User: The target is a bacterial transferase hexapeptide repeat protein: MEEIRIDLTKQSPEEIQKAKDLEILIFKYNHAMPFTTEYNELMQKLFEGKLGKNSVVKAPVSGTRFSNVTIGDNVYVNSGCLIMGGGGITIDDNTMIAANVQLISNNHDLKQRQIITCKPVHIKKNAWIGAGATILPGVTIGENSVVGAGSVVTKNVEDNVVVAGNPAKIIKRIEN
The starting minibinder is: SKLTIEELYELALKGELTVSQLQQFNKLIMEKINKLMEEGDAEGHDEFVDRMVMEAMIKFVENS

Co-folded model of the target and the binder:
């Protein structure tokens, strides 16, 4: 996937306000009473209607550019996750994401720090992402695959495997 | 083969889920989570998530 580059010093007033509005919305959501109508409404608002049916992103949540995040149906995202949406993040149906997972679709250019470098993250359907795992920019997690807790995933993960470690490596192929 | 959520949980603890069993397990977990949230059962929800989403996943990876 080709890298997209965004110069943060050249953002329009509208883009700056959008980022500020998201920070405020995240604060409101993270302090809303769970199991209330307000909590559920704020959760939906975070993702601008791109949070699928029967899906949950538990507070607290952190990150940027949630407008670039799409979450499918029957997805559970546990508390404490970081969602850096600069490069786009897609989480497909029936995926389970444990606590304190970091989904990172953007970074900073090594020489020009005002430039963020963006590559999409895609978690395909029926995945399990273990607690404290980090998914780096440009990574696709294959269908039915499992990422062990605390792993750092630096490269694409194929379908039907278990990966673990830093950097994550295949430790098992899940049988049909 | 249609196993119960408890049977799938026991297979997960052993590192023995097949692809279709993992798919069914994820589906059943999410159905139960949604039911517990709809009922407003916070304690039941937290206990179920700890057991099915945290413990089972850790053991599945450990025993893989």
């Amino acid at each position: 996937m080709e890298e997209i580059r965004i110069d943060l010093t050249k953002q329009s007033p509208e883009e700056i306000q959008k980022a500020k509005d998201l920070e405020i919305l995240i604060f409101k959501y993270n302090h809303a009473m769970p199991f209330t109508t307000e909590y559920n409404e704020l959760m939906q608002k975070l993702f601008e209607g791109k949070l699928g049916k029967n899906s949950v992103v538990k507070a607290p949540v952190s990150g940027t550019r949630f407008s670039n995040v799409t979450i499918g149906d029957n997805v559970y995202v546990n508390s404490g996750c970081l969602i850096m949406g600069g490069g786009g993040i897609t989480i497909d149906d029936n995926t389970m994401i444990a606590a304190n997972v970091q989904l990172i679709s953007n970074n900073h250019d090594l020489k020009q720090r005002q430039i963020i470098t963006c590559k999409p993250v895609h978690i395909k359907k029926n995945a399990w992402i273990g607690a404290g795992a980090t998914i780096l920019p440009g990574v696709t997690i294959g269908e039915n695959s499992v990422v062990g807790a605390g792993s750092v995933v630096t490269k694409n993960v194929e379908d039907n495997v278990v990966v673990a470690g830093n950097p994550a490596k295949i430790i098992k192929r899940i049988e049909n | 083969s249609k196993l119960t959520i408890e049977e799938l949980y026991e297979l997960a603890l052993k590192g023995e889920l097949t692809v279709s069993q993992l798919q069914q397990f994820n589906k059943l977990i999410m159905e139960k989570i949604n039911k517990l949230m709809e009922e407003g059962d916070a304690e039941g929800h937290d206990e179920f998530v700890d057991r099915m989403v945290m413990e089972a996943m850790i053991k599945f990876v450990e025993n893989s």
How does it sit?

Advisor: The binder lays its second and third helices across the target's loops and strands. On helix 2, Val19 nestles by target Ile174, Leu22 and Phe25 meet target Trp128, and Met30 rests against target Tyr76. On helix 3, Asp46 forms a salt bridge with target Lys58, while Met57, Phe60 and Val61 cover the target from Trp128 to Val162. None of these binders has been made or assayed, so every structure and outcome is a prediction.

User: Each mutant alters the best binder so far, the incumbent, and replaces it only by outdoing it. What do I29T and M52S do together?

Advisor: They are predicted to boost binding, and both carry forward. Thr29 still meets target Met96, and Ser52, like the methionine, only grazes target Trp128. Nearby, binder Phe25 reaches Met96, and binder Asn26 gains hydrogen bonds to the target backbone at Asn94 and Ala127. Neither substitution can be credited alone.

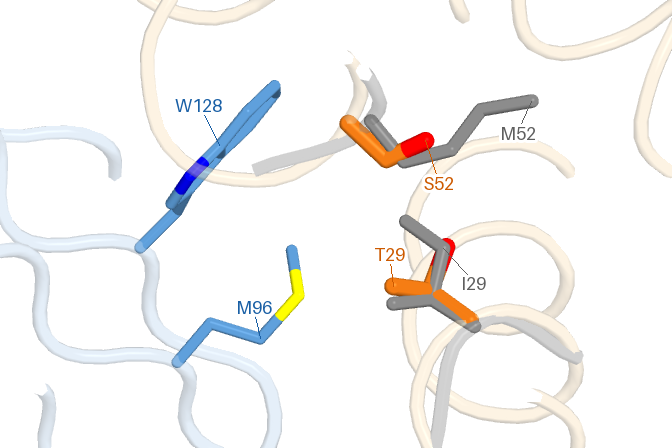
I29T and M52S beside target Met96 and Trp128, with old side chains gray, new ones orange and target residues blue. Throughout, dashed lines are the polar contacts of just the one model drawn; only those that persist from model to model count as bonds in the text.

User: What about E16T with N26T?

Advisor: The pair is predicted to be harmless but no help, so the incumbent stays. Loop position 16 skims target Lys172 either way. Thr26 gives up asparagine's backbone hydrogen bonds but touches target Asn94 and Met96, suggesting a compact residue can manage without them.

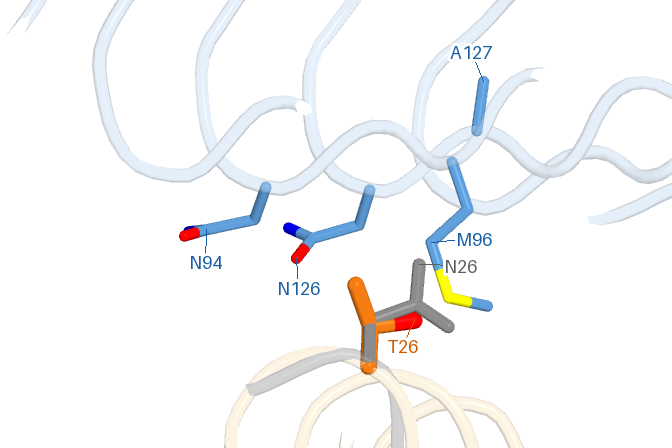
N26T with target Asn94, Met96, Asn126 and Ala127.

User: And M30K?

Advisor: It is predicted to diminish binding sharply. Met30 lies against target Asn74, Val75 and Tyr76, whereas the lysine mutant cannot be placed reliably. Burying a charge on that patch is probably costly.

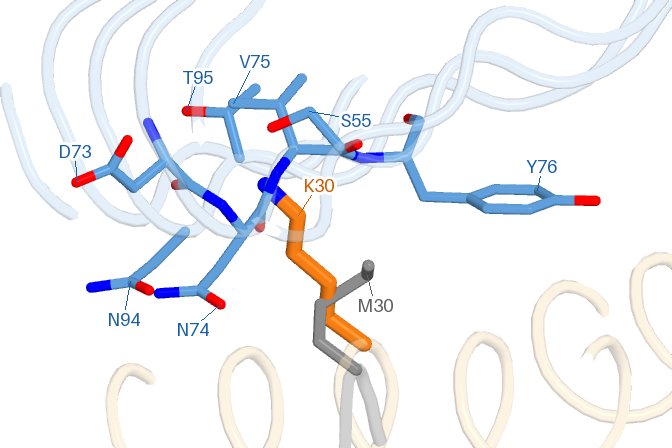
M30K, overlaid on the earlier design's pose, near target Asn74, Val75 and Tyr76.

User: How does M57L fare?

Advisor: This one is predicted to be helpful and becomes the incumbent. Leu57 keeps methionine's contacts with target Trp128, Ile129, Gly130 and Val146 and adds Gly148, though binder Phe60 loses target Val162. A branched, less flexible side chain may sit better on this glycine-lined surface.

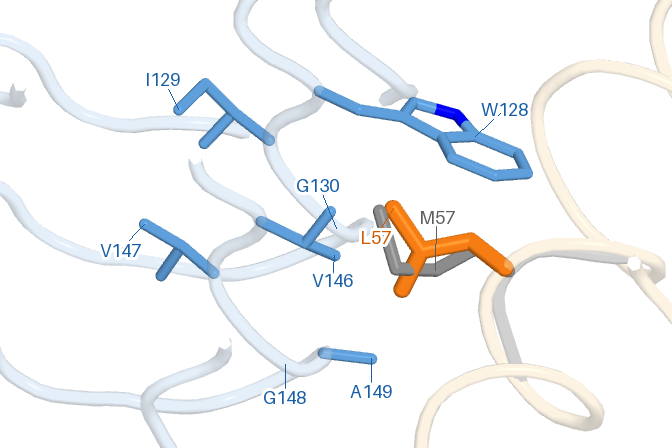
M57L among target Trp128, Ile129, Gly130, Val146 and Gly148.

User: What happens with L22F?

Advisor: The prediction is that it is very harmful. Phe22 adds target Val146 to leucine's partners, Trp128 and Asn144. But binder Phe25 and Asn26 lose target Met96, and Asn26 trades its bond to target Asn94 for one to Trp128. The ring seems to dislodge its neighbors.

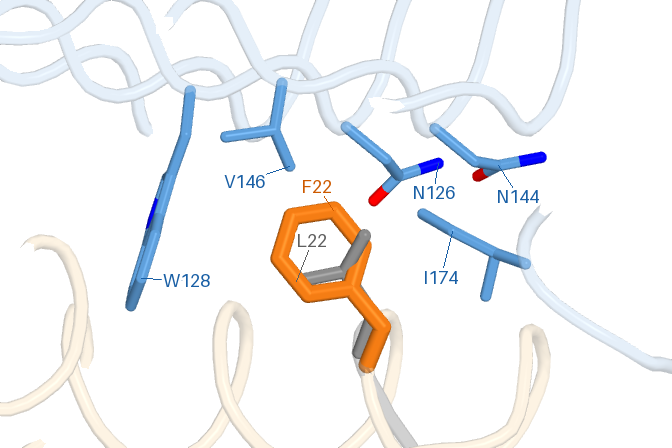
L22F beside target Trp128, Asn144 and Val146.

User: Suppose Q23H is combined with V49M.

Advisor: Predicted binding falls steeply. In the incumbent, Gln23 touches target Asn126 and hydrogen-bonds to Asn144, while Val49 leans on target Tyr76. The mutant has no trustworthy pose, and either substitution could be responsible.

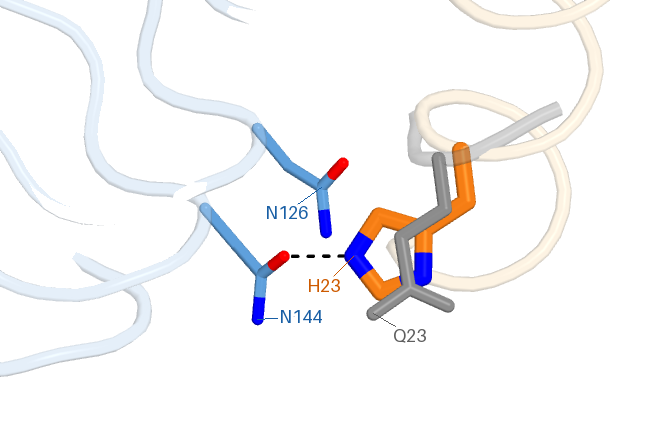
Q23H near target Asn126 and Asn144.

User: What does M54E do?

Advisor: It is predicted to boost binding and joins the incumbent. Met54 lies against target Ala98, Ala99 and Ala131. Glu54 keeps Ala98 and Ala99 and adds hydrogen bonds to target Asn78 and the Ala99 backbone. Its carboxylate apparently satisfies polar groups that methionine leaves unpaired.

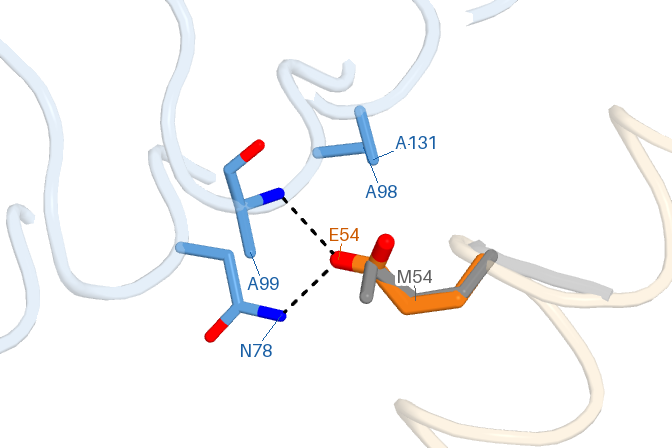
M54E with target Asn78, Ala98, Ala99 and Ala131.

User: And V19W?

Advisor: It is predicted to be markedly harmful. Trp19 retains valine's contacts with target Asn144, Asn160, Ile174 and Asn176, and the backbone bond to Glu175. Binder Thr18 and Ser20 gain target Asn176, but binder Phe25 and Val53 lose target Met96. The bulk may shift the binder at the expense of its center.

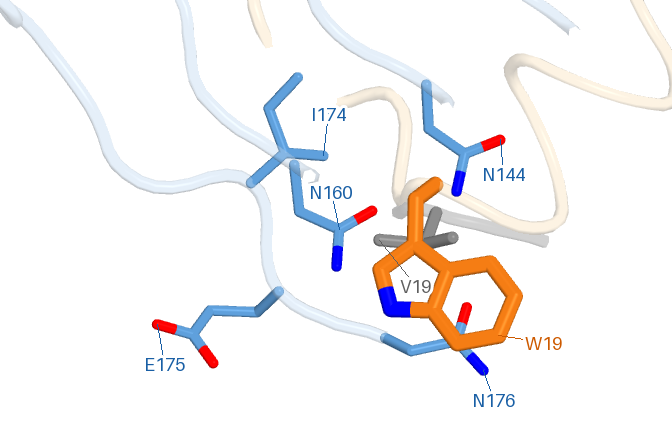
V19W amid target Asn144, Asn160, Ile174, Glu175 and Asn176.

User: How about F60Y?

Advisor: Predicted binding is essentially unchanged, and the incumbent stands. Either ring rests on target Trp128 and Val146, and the added hydroxyl finds no hydrogen-bond partner on the target.

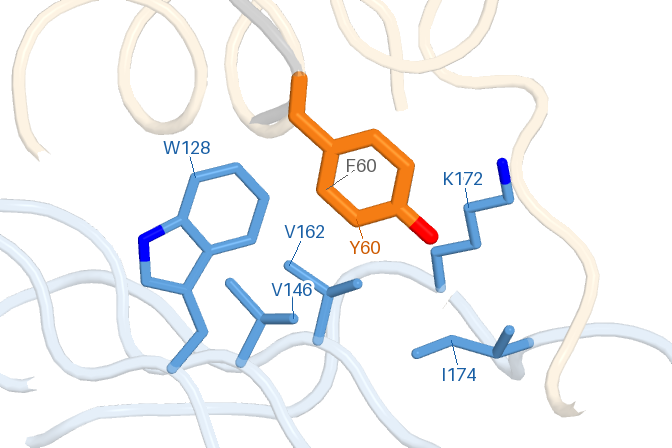
F60Y beside target Trp128 and Val146.

User: What of V19N together with V53P?

Advisor: They are predicted to diminish binding greatly. Asn19 hydrogen-bonds to target Asn160 and Asn176 but loses valine's contact with Asn144. Val53 touches target Met96 and Ala98 and bonds to Trp128 through its backbone, whereas Pro53 only brushes Met96 and Trp128. Proline may distort helix 3, though the two effects cannot be separated.

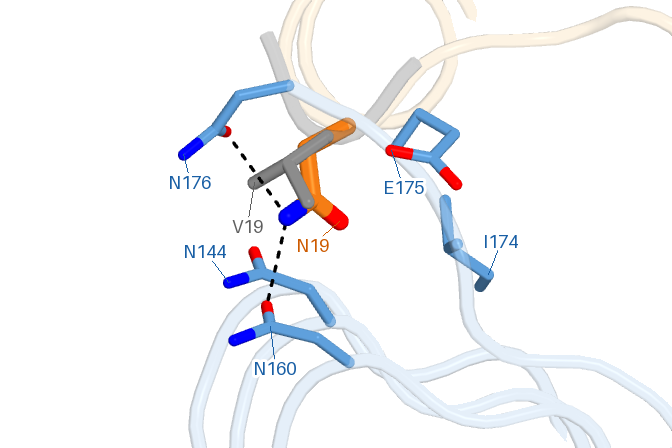
V19N with target Asn144, Asn160, Ile174, Glu175 and Asn176.

User: What does D46E change?

Advisor: It is predicted to be neutral and is not kept. Asp46 pairs with target Lys58, while the longer Glu46 makes no lasting target contact. That salt bridge seems to contribute little.

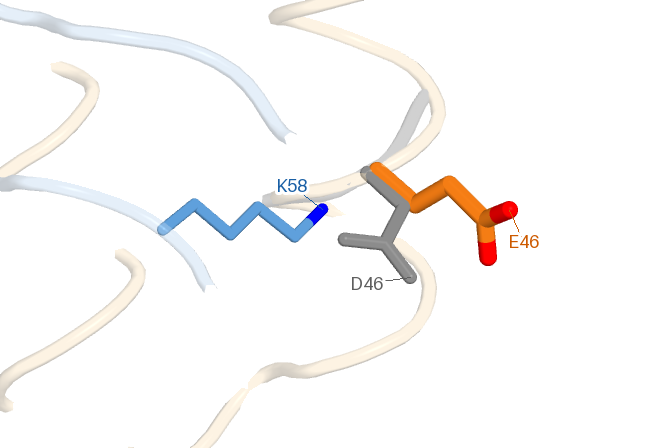
D46E near target Lys58.

User: And N26Y?

Advisor: A large loss of binding is predicted. Tyr26 lies against target Asn126, Ala127 and Trp128, surrendering asparagine's backbone hydrogen bonds and its contact with Met96. Since the Thr26 mutant tolerates losing those bonds, size is the likelier problem.

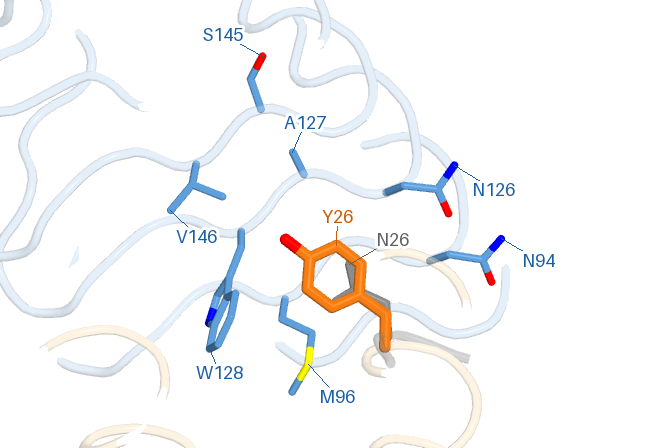
N26Y among target Asn94, Met96, Asn126, Ala127 and Trp128.

User: How does L17F do?

Advisor: It is predicted to be severely harmful. Leu17, in a loop, just grazes target Ile174, and Phe17 adds only glancing contact with target Trp128 and Glu175. Binder Phe25 and Val53 lose target Met96, but the local contacts don't explain so large a drop.

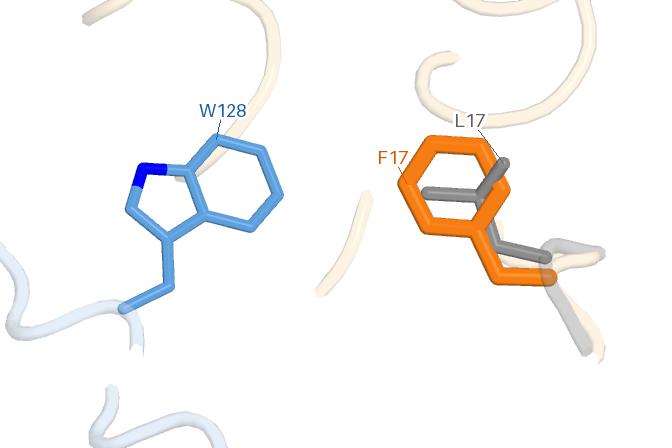
L17F near target Trp128.

User: What about L17Y with Q23K?

Advisor: Together they are predicted to diminish binding. Tyr17 skims the same target residues as Phe17. Lys23 keeps target Asn126 but loses glutamine's hydrogen bond to Asn144, and binder Phe60 leaves target Trp128. The ring or the missing bond could be to blame.

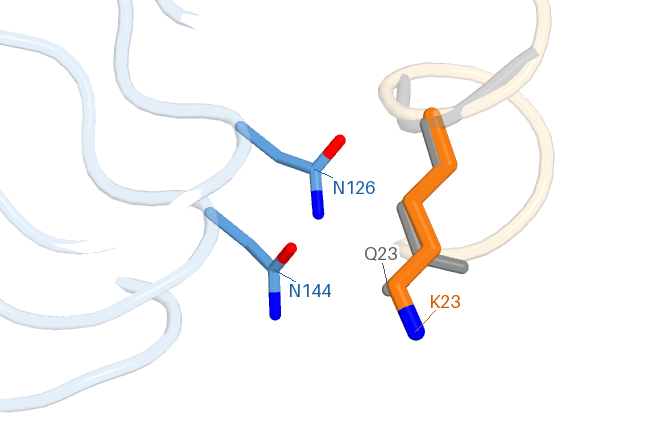
Q23K beside target Asn126 and Asn144.

User: And V49A?

Advisor: This is predicted to be harmful. Ala49 still touches target Tyr76, and binder Asp50 gains polar contacts with target Lys58 and Asn78, but binder Val53 loses target Met96 and Ala98. Valine's extra bulk may help seat helix 3.

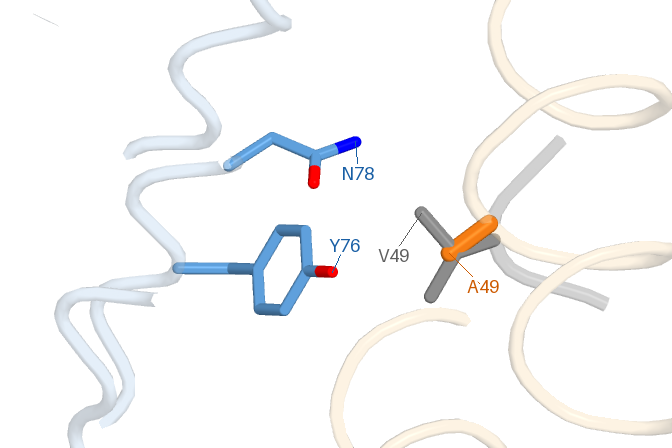
V49A with target Tyr76 and Asn78.

User: What do E16Y and N34S do?

Advisor: They are predicted to diminish binding heavily. Tyr16 merely brushes target Lys172, where Glu16 now has no stable contact. The shorter Ser34 loses asparagine's hydrogen bond to the backbone of target Asn54. That could matter, but neither substitution is seen alone.

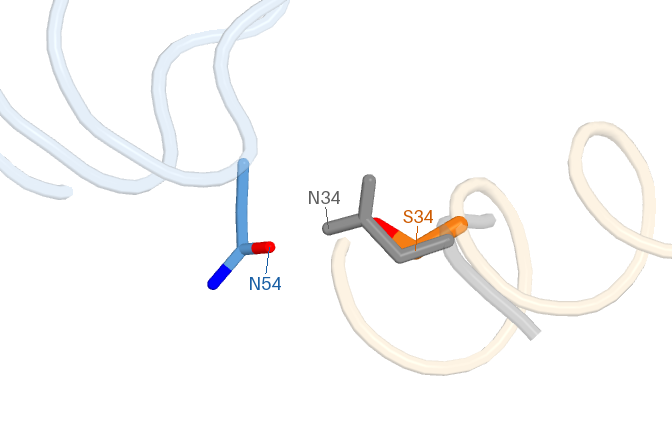
N34S beside target Asn54.

User: How about F60L?

Advisor: It is predicted to be harmless, with no gain to displace the incumbent. Leu60 keeps target Trp128 and trades Val146 for Val162, which binder Val61 then loses. An aromatic ring appears optional here.

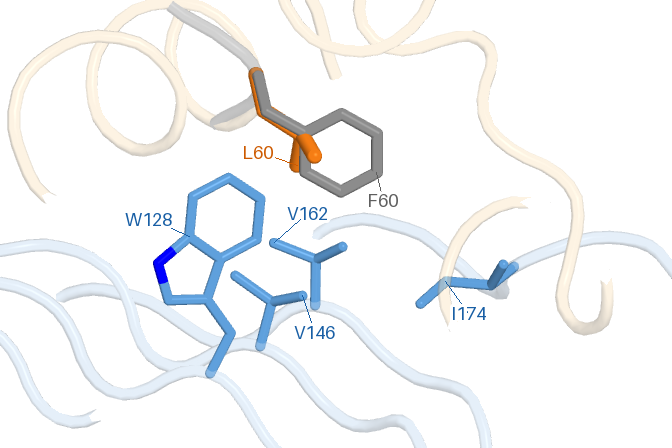
F60L among target Trp128, Val146, Val162 and Ile174.

User: And G40M?

Advisor: Binding is predicted to suffer badly. Gly40 hardly meets target Phe35, while Met40 contacts both Phe35 and Thr36. Yet binder Phe25 and Val53 lose target Met96. The loop between the helices may need glycine's backbone freedom.

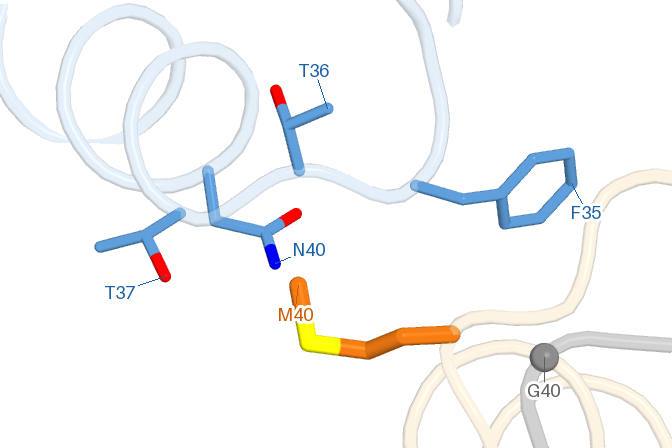
G40M near target Phe35 and Thr36.

User: Which design comes out best?

Advisor: The one carrying I29T, M52S, M54E and M57L, which has a confidently modelled interface and is predicted to bind far better than the start. Its sequence is: SKLTIEELYELALKGELTVSQLQQFNKLTMEKINKLMEEGDAEGHDEFVDRSVEEALIKFVENS

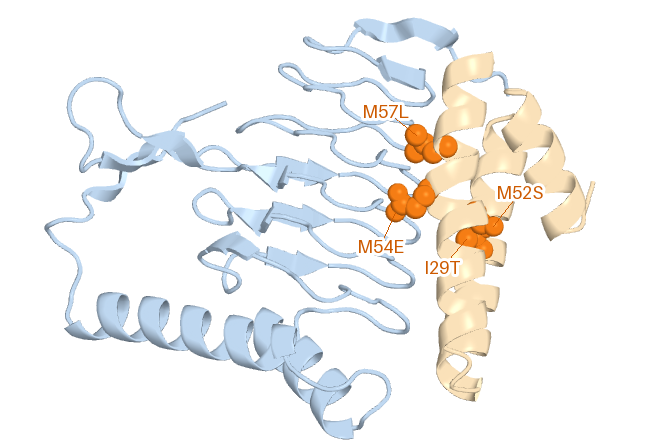
The final complex, with the target pale blue, the binder pale orange and side chains that differ from the start as orange spheres.

User: So what does this target want from a binder?

Advisor: The predictions favor medium-sized hydrophobic side chains along the interface: Leu22 and Leu57 at target Trp128, Met30 and Val49 at target Tyr76, and Val19 by target Ile174. Binder Phe25 and Val53 cover target Met96, contacts that many weaker mutants lose. Binder position 60 accepts phenylalanine, tyrosine or leucine.

Polar residues are favored where they find partners, most clearly binder Glu54 at target Asn78 and the Ala99 backbone. Binder position 26 suits a compact residue such as asparagine. Binder Gln23, Asn34, Thr29 and Ser52 look worth keeping, though the evidence comes only from paired substitutions, while the salt bridge from binder Asp46 seems dispensable.

In the binder, the predictions argue against aromatic rings at 17, 19, 22 and 26, lysine at 30, alanine at 49, methionine in place of Gly40 and probably proline at 53. Extra contact at one position tends not to pay when it unseats the rest of the interface.